A binder for this site on the Smr domain-containing protein of Caenorhabditis remanei must cover a chemically mixed surface. Nonpolar side chains that favor burial lie among charged groups and loop backbone that need polar partners. All structures here are predicted, and every verdict on binding is computed from them rather than measured.

Target sequence: MNFEQHQSIGIMWWLERSEVVHNSTFYAVKTALMTQVNRLHKKRKETKVKKEKKKIVDEINNKIIEFHDTYCLQNEYDLHGMTEKGALKYVEKRVNEVGHNFDLFIVTGRGKHSANGCSAIKNGLMRKFKSRVQINPRNPGELMLEKREK

Starting binder, a 67-residue helical miniprotein: SERRVRRAVRRYRRLRERVSRELARAGEPNGPERLKEAKRRFGEAQIELRAYLDGPDRPALIRALRE

This is the structural model for those sequences.
Amino acid sequence: MNFEQHQSIGIMWWLERSEVVHNSTFYAVKTALMTQVNRLHKKRKETKVKKEKKKIVDEINNKIIEFHDTYCLQNEYDLHGMTEKGALKYVEKRVNEVGHNFDLFIVTGRGKHSANGCSAIKNGLMRKFKSRVQINPRNPGELMLEKREK
Amino acid sequence: SERRVRRAVRRYRRLRERVSRELARAGEPNGPERLKEAKRRFGEAQIELRAYLDGPDRPALIRALRE
């Protein structure tokens, strides 16, 4: 399958995916989660003790993972709010579990304050998964990890 | 065949909507189990559509998705 075929397929799947699962209940739960996550990030930045910072980091990442495991499809992920290390570890786990069945669609954010528009999570995923990564041409804050049999 | 592909796309869309409905009802009795089953069935439909995408029925799939 050539590059143009992959991009065309990705665009059709990304477009179709974006409109259907996300009802008002989903958004209410996600908004409540992100409010909690933002408060935890503020607390993390104000915390001076390394052990307590790590507990806060773990809480942030675990809350986001629990939300995805409960409310999201097996092939859709929004990593916004996660730490880079936590996000990469989670994605690697999910690739191992379901990446042979699905392309994985991942929202990482654009990094609006960056000159190149990239986030640390996006860059980390591109380094780790390399040619498996396709970027959504209509939303550079969204990636696709191609399905692979092995 | 094009009819089989269109049927698969309609099933895919209905199961996707079922996931949304079970998400809205997740707090009801047996809600978590119904949501888990809805997500499983939708996953099977996704795998089926991917098989059409990777095979000779790709043009039919793309046409059906545009409907």

Mutations are always in the binder. Each variant is made from, and compared with, the best design so far, called the incumbent.

F42Y makes the binder much less likely to bind, by the model. In helix 2, Phe42 rests against target Leu73, whereas the variant has no reliable placement. The added hydroxyl may be hard to accommodate beside a nonpolar partner. The starting design remains the incumbent.

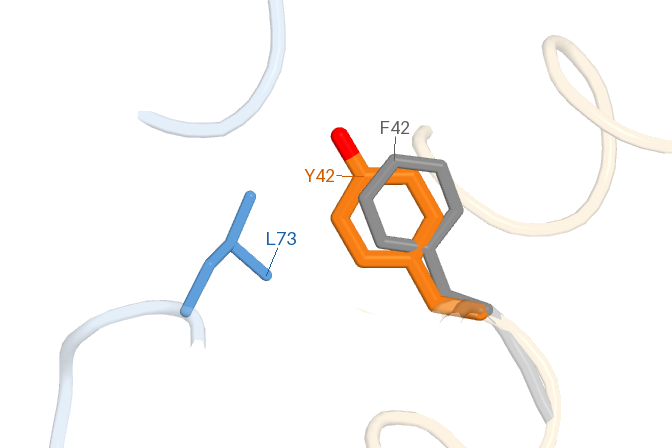
F42Y overlaid on the earlier pose near target Leu73, with the old side chain gray, the new one orange and target residues blue. Each close-up shows one of several predicted models, with close polar atoms joined by dashes; the text counts only contacts that most of the models share.

With R16E/F42M/I47S, the predicted likelihood of binding falls sharply. In the incumbent, Arg16 of helix 1 forms a salt bridge and a backbone hydrogen bond with target Glu16, and Ile47 of helix 2 lies on target Asn101 and Phe102. Charge reversal, loss of the Phe42 ring and a small polar serine arrive together, and no dependable complex emerges to separate their effects.

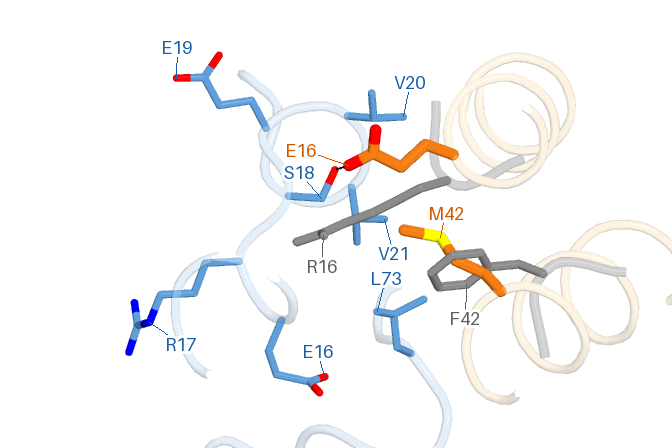
R16E and F42M with target residues Glu16 to Val21 and Leu73.

The model rates Y12H/S20M far less likely to bind and cannot place it with confidence. Binder Tyr12 originally leans on target Glu16, while binder Ser20 hydrogen-bonds to the backbone of target Val21 and, through its own backbone, to target Asn23. Methionine lacks the hydroxyl and may crowd this loop, although the histidine could also contribute.

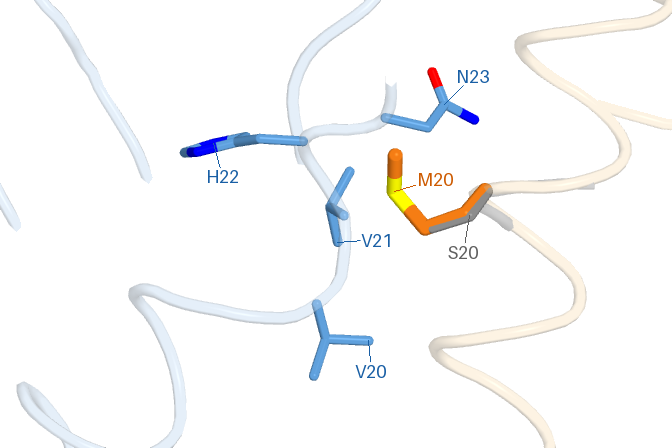
S20M overlaid on the earlier pose beside target Val20, Val21, His22 and Asn23.

L35Y alone leaves the design much less likely to bind in the prediction. Leu35 in helix 2 only grazes target Thr70, yet the variant has no settled pose. A rigid aromatic ring may need more room than this position offers.

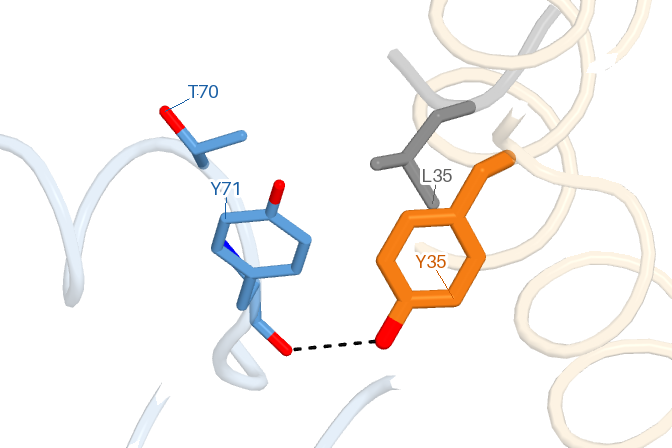
L35Y beside target Thr70 and Tyr71.

For R16Q/S20A, binding is computed to be far less likely. Glutamine cannot keep the salt bridge to target Glu16, and alanine has no hydroxyl to offer the loop around target Val21. With the placement uncertain, neither loss can be singled out.

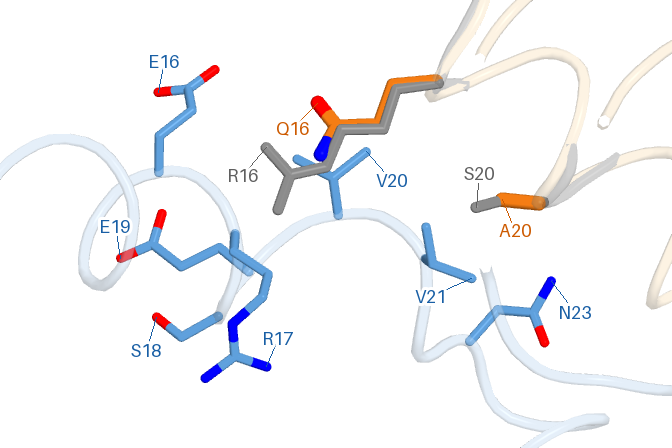
R16Q and S20A overlaid on the earlier pose near target Glu16 to Val21 and Asn23.

R16L/D54L is also much less likely to bind, by the model, and yields no trustworthy complex. Leucine removes the polar bonds from binder position 16 to target Glu16. Binder Asp54, in helix 2, has only marginal contact with target Lys147, so its contacts say little about its share of the loss.

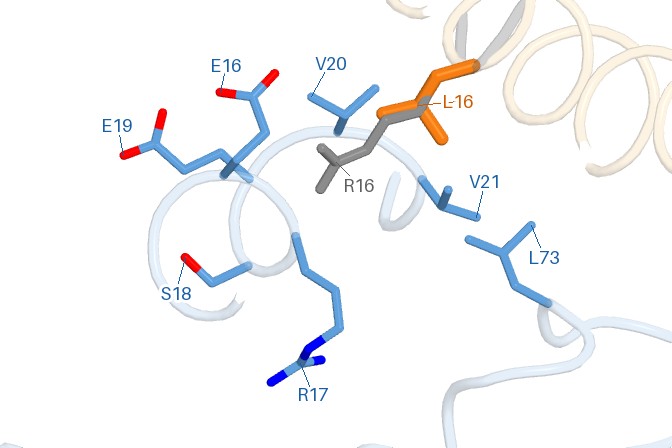
R16L overlaid on the earlier pose with target Glu16 to Val21 and Leu73.

K39E/F42L/D54P steeply lowers the modelled chance of binding. Lys39 in helix 2 donates hydrogen bonds to the backbone of target Asp69 and Thr70, which a glutamate carboxylate cannot do. Leucine shrinks the surface facing target Leu73, and proline may distort the helix. Any of these could explain why no firm pose appears.

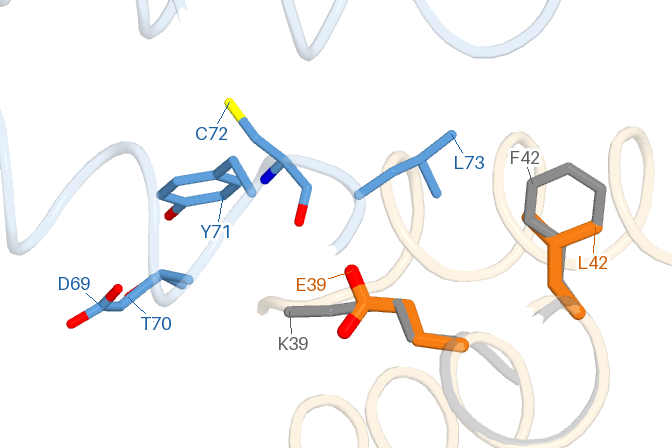
K39E and F42L overlaid on the earlier pose along target Asp69 to Leu73.

The prediction for L23Y/L49D/R58H is that binding becomes much less likely. In the incumbent, Leu23 of helix 1 meets target Phe26 and Tyr71, Leu49 of helix 2 meets target Trp13, and Arg58 of helix 3 reaches target Gln5 and Ile9. The variant's position is unresolved, but tyrosine may crowd the first patch, and aspartate brings charge to the second.

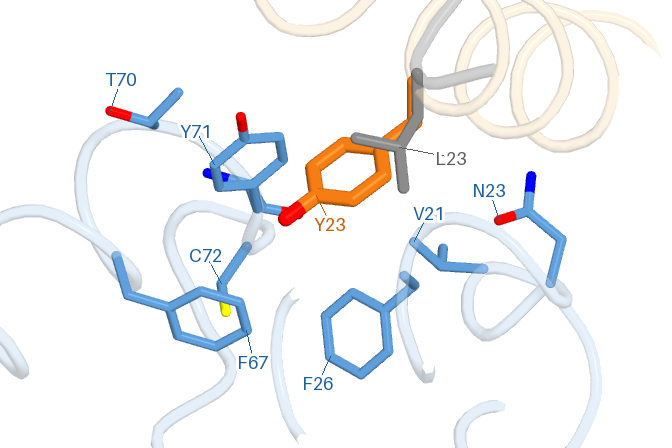
L23Y overlaid on the earlier pose among target Val21, Asn23, Phe26, Thr70 and Tyr71.

R13A/L23Y/K39A comes out far less likely to bind in the model, again without a reliable placement. The alanines remove binder Arg13's salt bridge to target Glu16 and binder Lys39's bonds to the target backbone. Tyrosine at binder position 23 is still not tested alone.

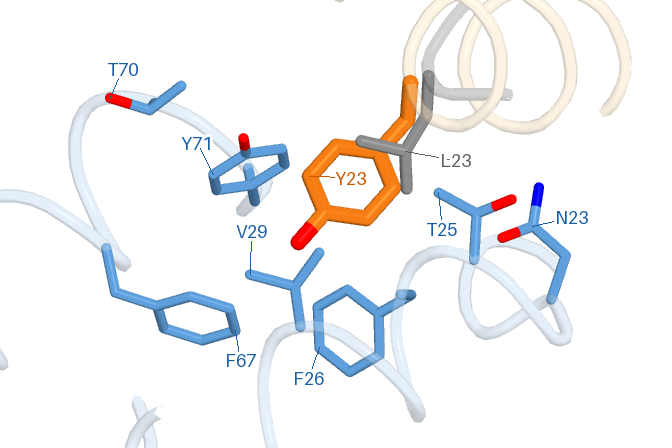
L23Y near target Asn23, Thr25, Phe26, Thr70 and Tyr71.

Under R16Q/V19I/Q46K, predicted binding is much less likely. Besides losing the Arg16 salt bridge, the binder gains bulk where its Val19 touches target Leu73. Its Gln46, which hydrogen-bonds to target Asn75 and lies on target Phe102, becomes a longer, charged lysine. No convincing pose shows which matters most.

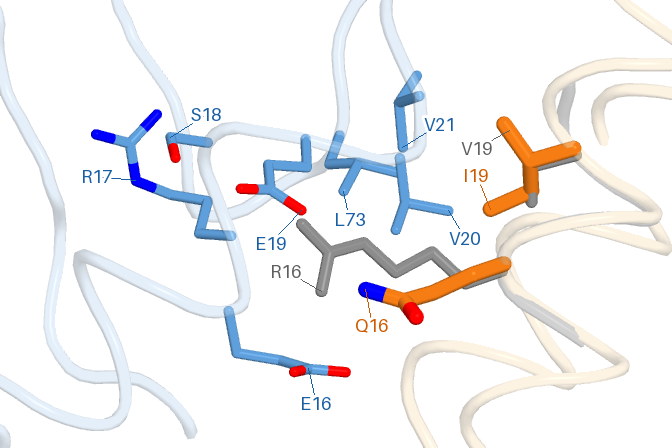
R16Q and V19I overlaid on the earlier pose near target Glu16 to Val21 and Leu73.

R13Q/E17A/R58H is about as likely to bind as the incumbent, by the model. Binder position 13 loses its salt bridge to target Glu16, position 17 stays out of contact, and His58 trades target Gln5 and Ile9 for a hydrogen bond to target Ser8. Elsewhere the binder gains contacts with target Met12 and Leu15 but loses hydrogen bonds from its Arg16 and Gln46. The Arg13 salt bridge thus appears dispensable here. The starting design stays the incumbent.

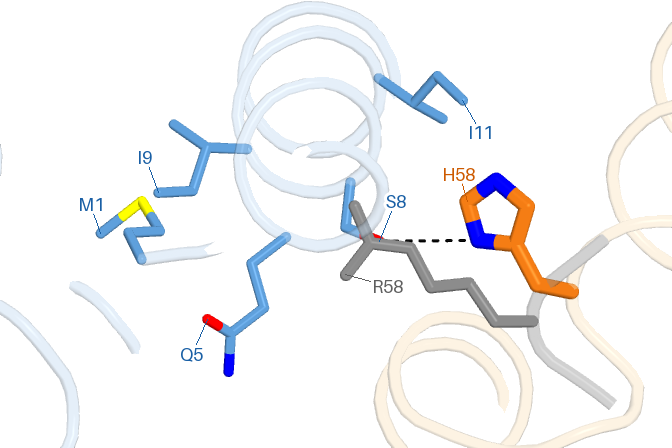
R58H with target Met1, Gln5, Ser8, Ile9 and Ile11.

L53F makes binding more likely in the model. Leu53 of helix 2 contacts target Ile9 and Trp13, whereas Phe53 settles on target Met12. Methionine's flexible, polarizable side chain is a good partner for an aromatic ring, which may explain the gain. This variant becomes the incumbent.

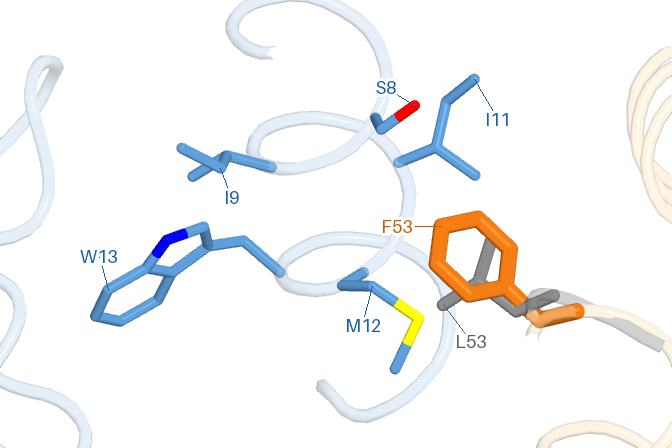
L53F beside target Ser8, Ile9, Ile11, Met12 and Trp13.

With L49F/F53E, the design is predicted to be much less likely to bind and has no dependable pose. Binder Leu49 makes no lasting contact in this incumbent, while binder Phe53 covers target Met12. A carboxylate on that nonpolar patch is the more obvious liability, though added bulk at position 49 cannot be excluded.

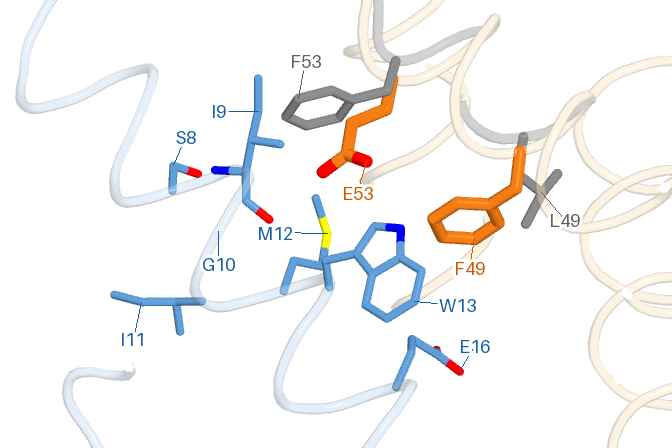
F53E and L49F near target Ser8 to Trp13 and Glu16.

L23V/K39M/L61F is far less likely to bind, by the model. Binder Val23 keeps target Val21 but loses target Asn23, Phe26 and Tyr71. Binder Met39 touches target Cys72 and Leu73 but cannot reproduce lysine's hydrogen bonds to the backbone of target Asp69, Thr70 and Cys72. A new contact between Phe61 in helix 3 and target Leu15 apparently does not compensate.

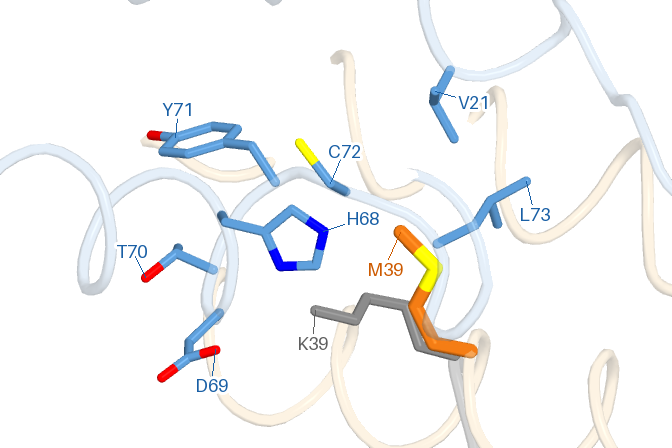
K39M with target Val21 and His68 to Leu73.

R58S sharply reduces the computed likelihood of binding and leaves the placement uncertain. Binder Arg58 has no persistent target contact in this incumbent, so the contacts do not explain the result.

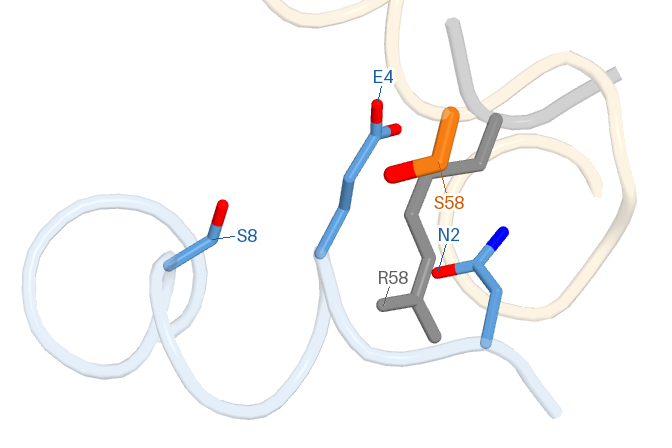
R58S near target Asn2, Glu4 and Ser8.

The model finds R16E/A26I/F53L more likely to bind. Binder Arg16, which by now only brushes target Arg17, gives way to a glutamate that hydrogen-bonds to target Ser18 and lies on target Val20. In the binder's loop, Ile26 rests on target Tyr71, which alanine scarcely reached. The restored Leu53 contacts target Ile11, Met12 and Leu15. No mutation can be credited alone, but position 16 evidently need not be positive, nor position 53 aromatic. All three are carried into the new incumbent.

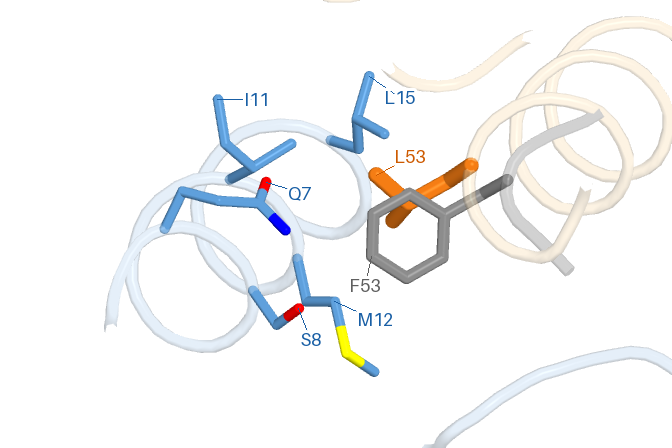
F53L among target Gln7, Ser8, Ile11, Met12 and Leu15.

L23I/R58I raises the predicted chance of binding. Binder Ile23 keeps target Thr25 and Phe26 and exchanges target Tyr71 for Val21, while binder Ile58 lightly touches target Ser8 and Ile11. Binder Leu35 now lies on target Thr70 and Tyr71, and binder Gln46 regains its hydrogen bond to target Asn75, although contacts with target Phe3 and Leu15 are lost elsewhere. The gain may reflect a better overall seating. This variant takes over as incumbent.

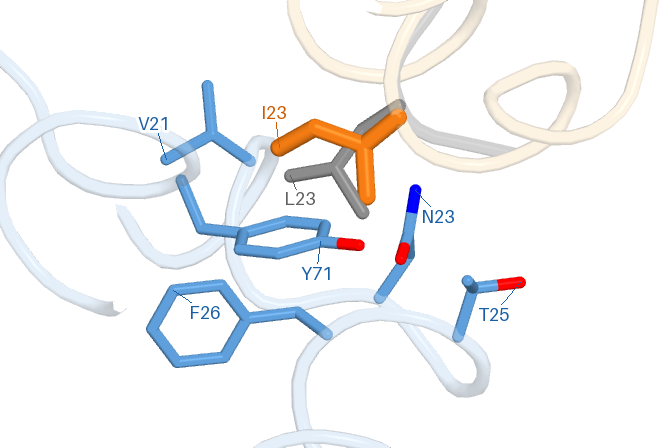
L23I with target Val21, Asn23, Thr25, Phe26 and Tyr71.

D54L leaves the modelled likelihood of binding essentially unchanged. The faint contact with target Lys147 disappears and leucine finds no replacement, suggesting that binder position 54 is peripheral. The mutation is not retained.

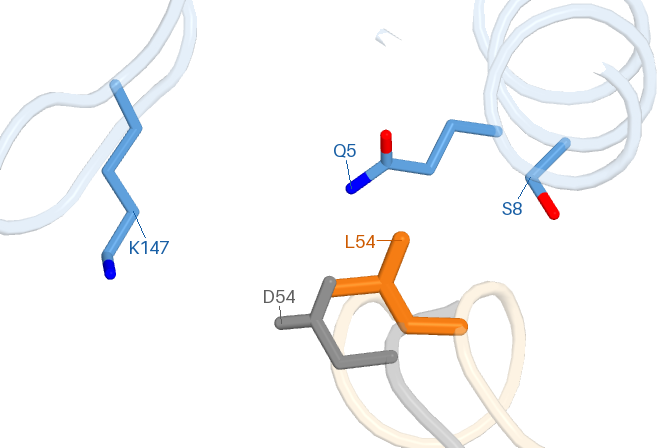
D54L near target Gln5, Ser8 and Lys147.

I23V/L35I/L65F is less likely to bind, by the model. Each position loses a target partner: Val21 for binder Val23, Thr70 for binder Ile35, and Trp14 for Phe65 in helix 3. Thinner nonpolar packing plausibly outweighs a new salt bridge from binder Arg50 to target Glu16. The incumbent stands.

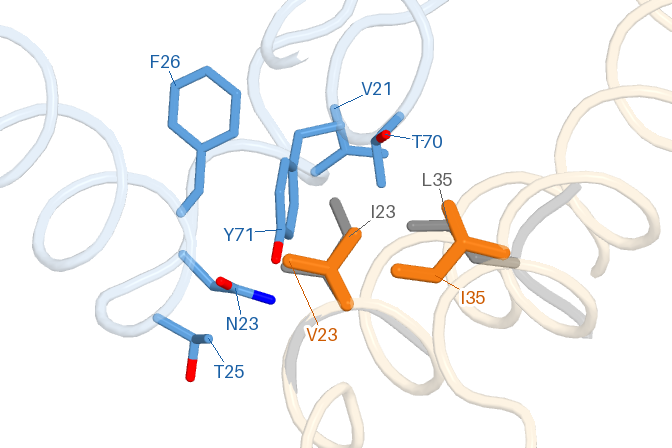
I23V and L35I with target Val21, Asn23, Thr25, Phe26, Thr70 and Tyr71.

The best design overall carries R16E/L23I/A26I/R58I, with position 53 back at leucine. It has a confidently predicted interface and, by the model, is far more likely to bind than the starting design.

Best design: SERRVRRAVRRYRRLEERVSREIARIGEPNGPERLKEAKRRFGEAQIELRAYLDGPDIPALIRALRE

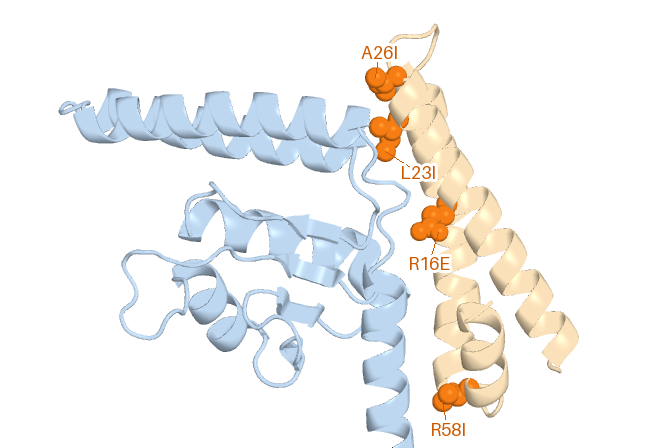
The final complex, with the target pale blue, the binder pale orange and side chains that differ from the start as orange spheres.

The predictions favor well-fitted aliphatic side chains on two patches. Binder Ile23, Ile26 and Leu35 cover target Val21, Thr25, Phe26, Thr70 and Tyr71, while binder Leu53, Leu61, Ile62 and Leu65 cover target Ile11, Met12, Trp14 and Leu15. Phenylalanine also serves at position 53. Binder Phe42 on target Leu73 and binder Ile47 on target Phe102 complete the nonpolar core.

Along the target's loops, the favored design supplies polar partners: binder Glu16 for target Ser18, binder Ser20 for target Val20 and Asn23, binder Lys39 for the backbone of target Asp69, Thr70 and Cys72, binder Gln46 for target Asn75, and binder Arg50 for target Asp103. Most of these assignments rest on modelled contacts and combined mutations.

The clearest changes to avoid, each tested alone, are tyrosine at binder position 35 or 42 and serine at 58. Combined mutations also argue, less directly, against valine or tyrosine at 23, a negative charge at 53, and replacing Ser20 or Lys39.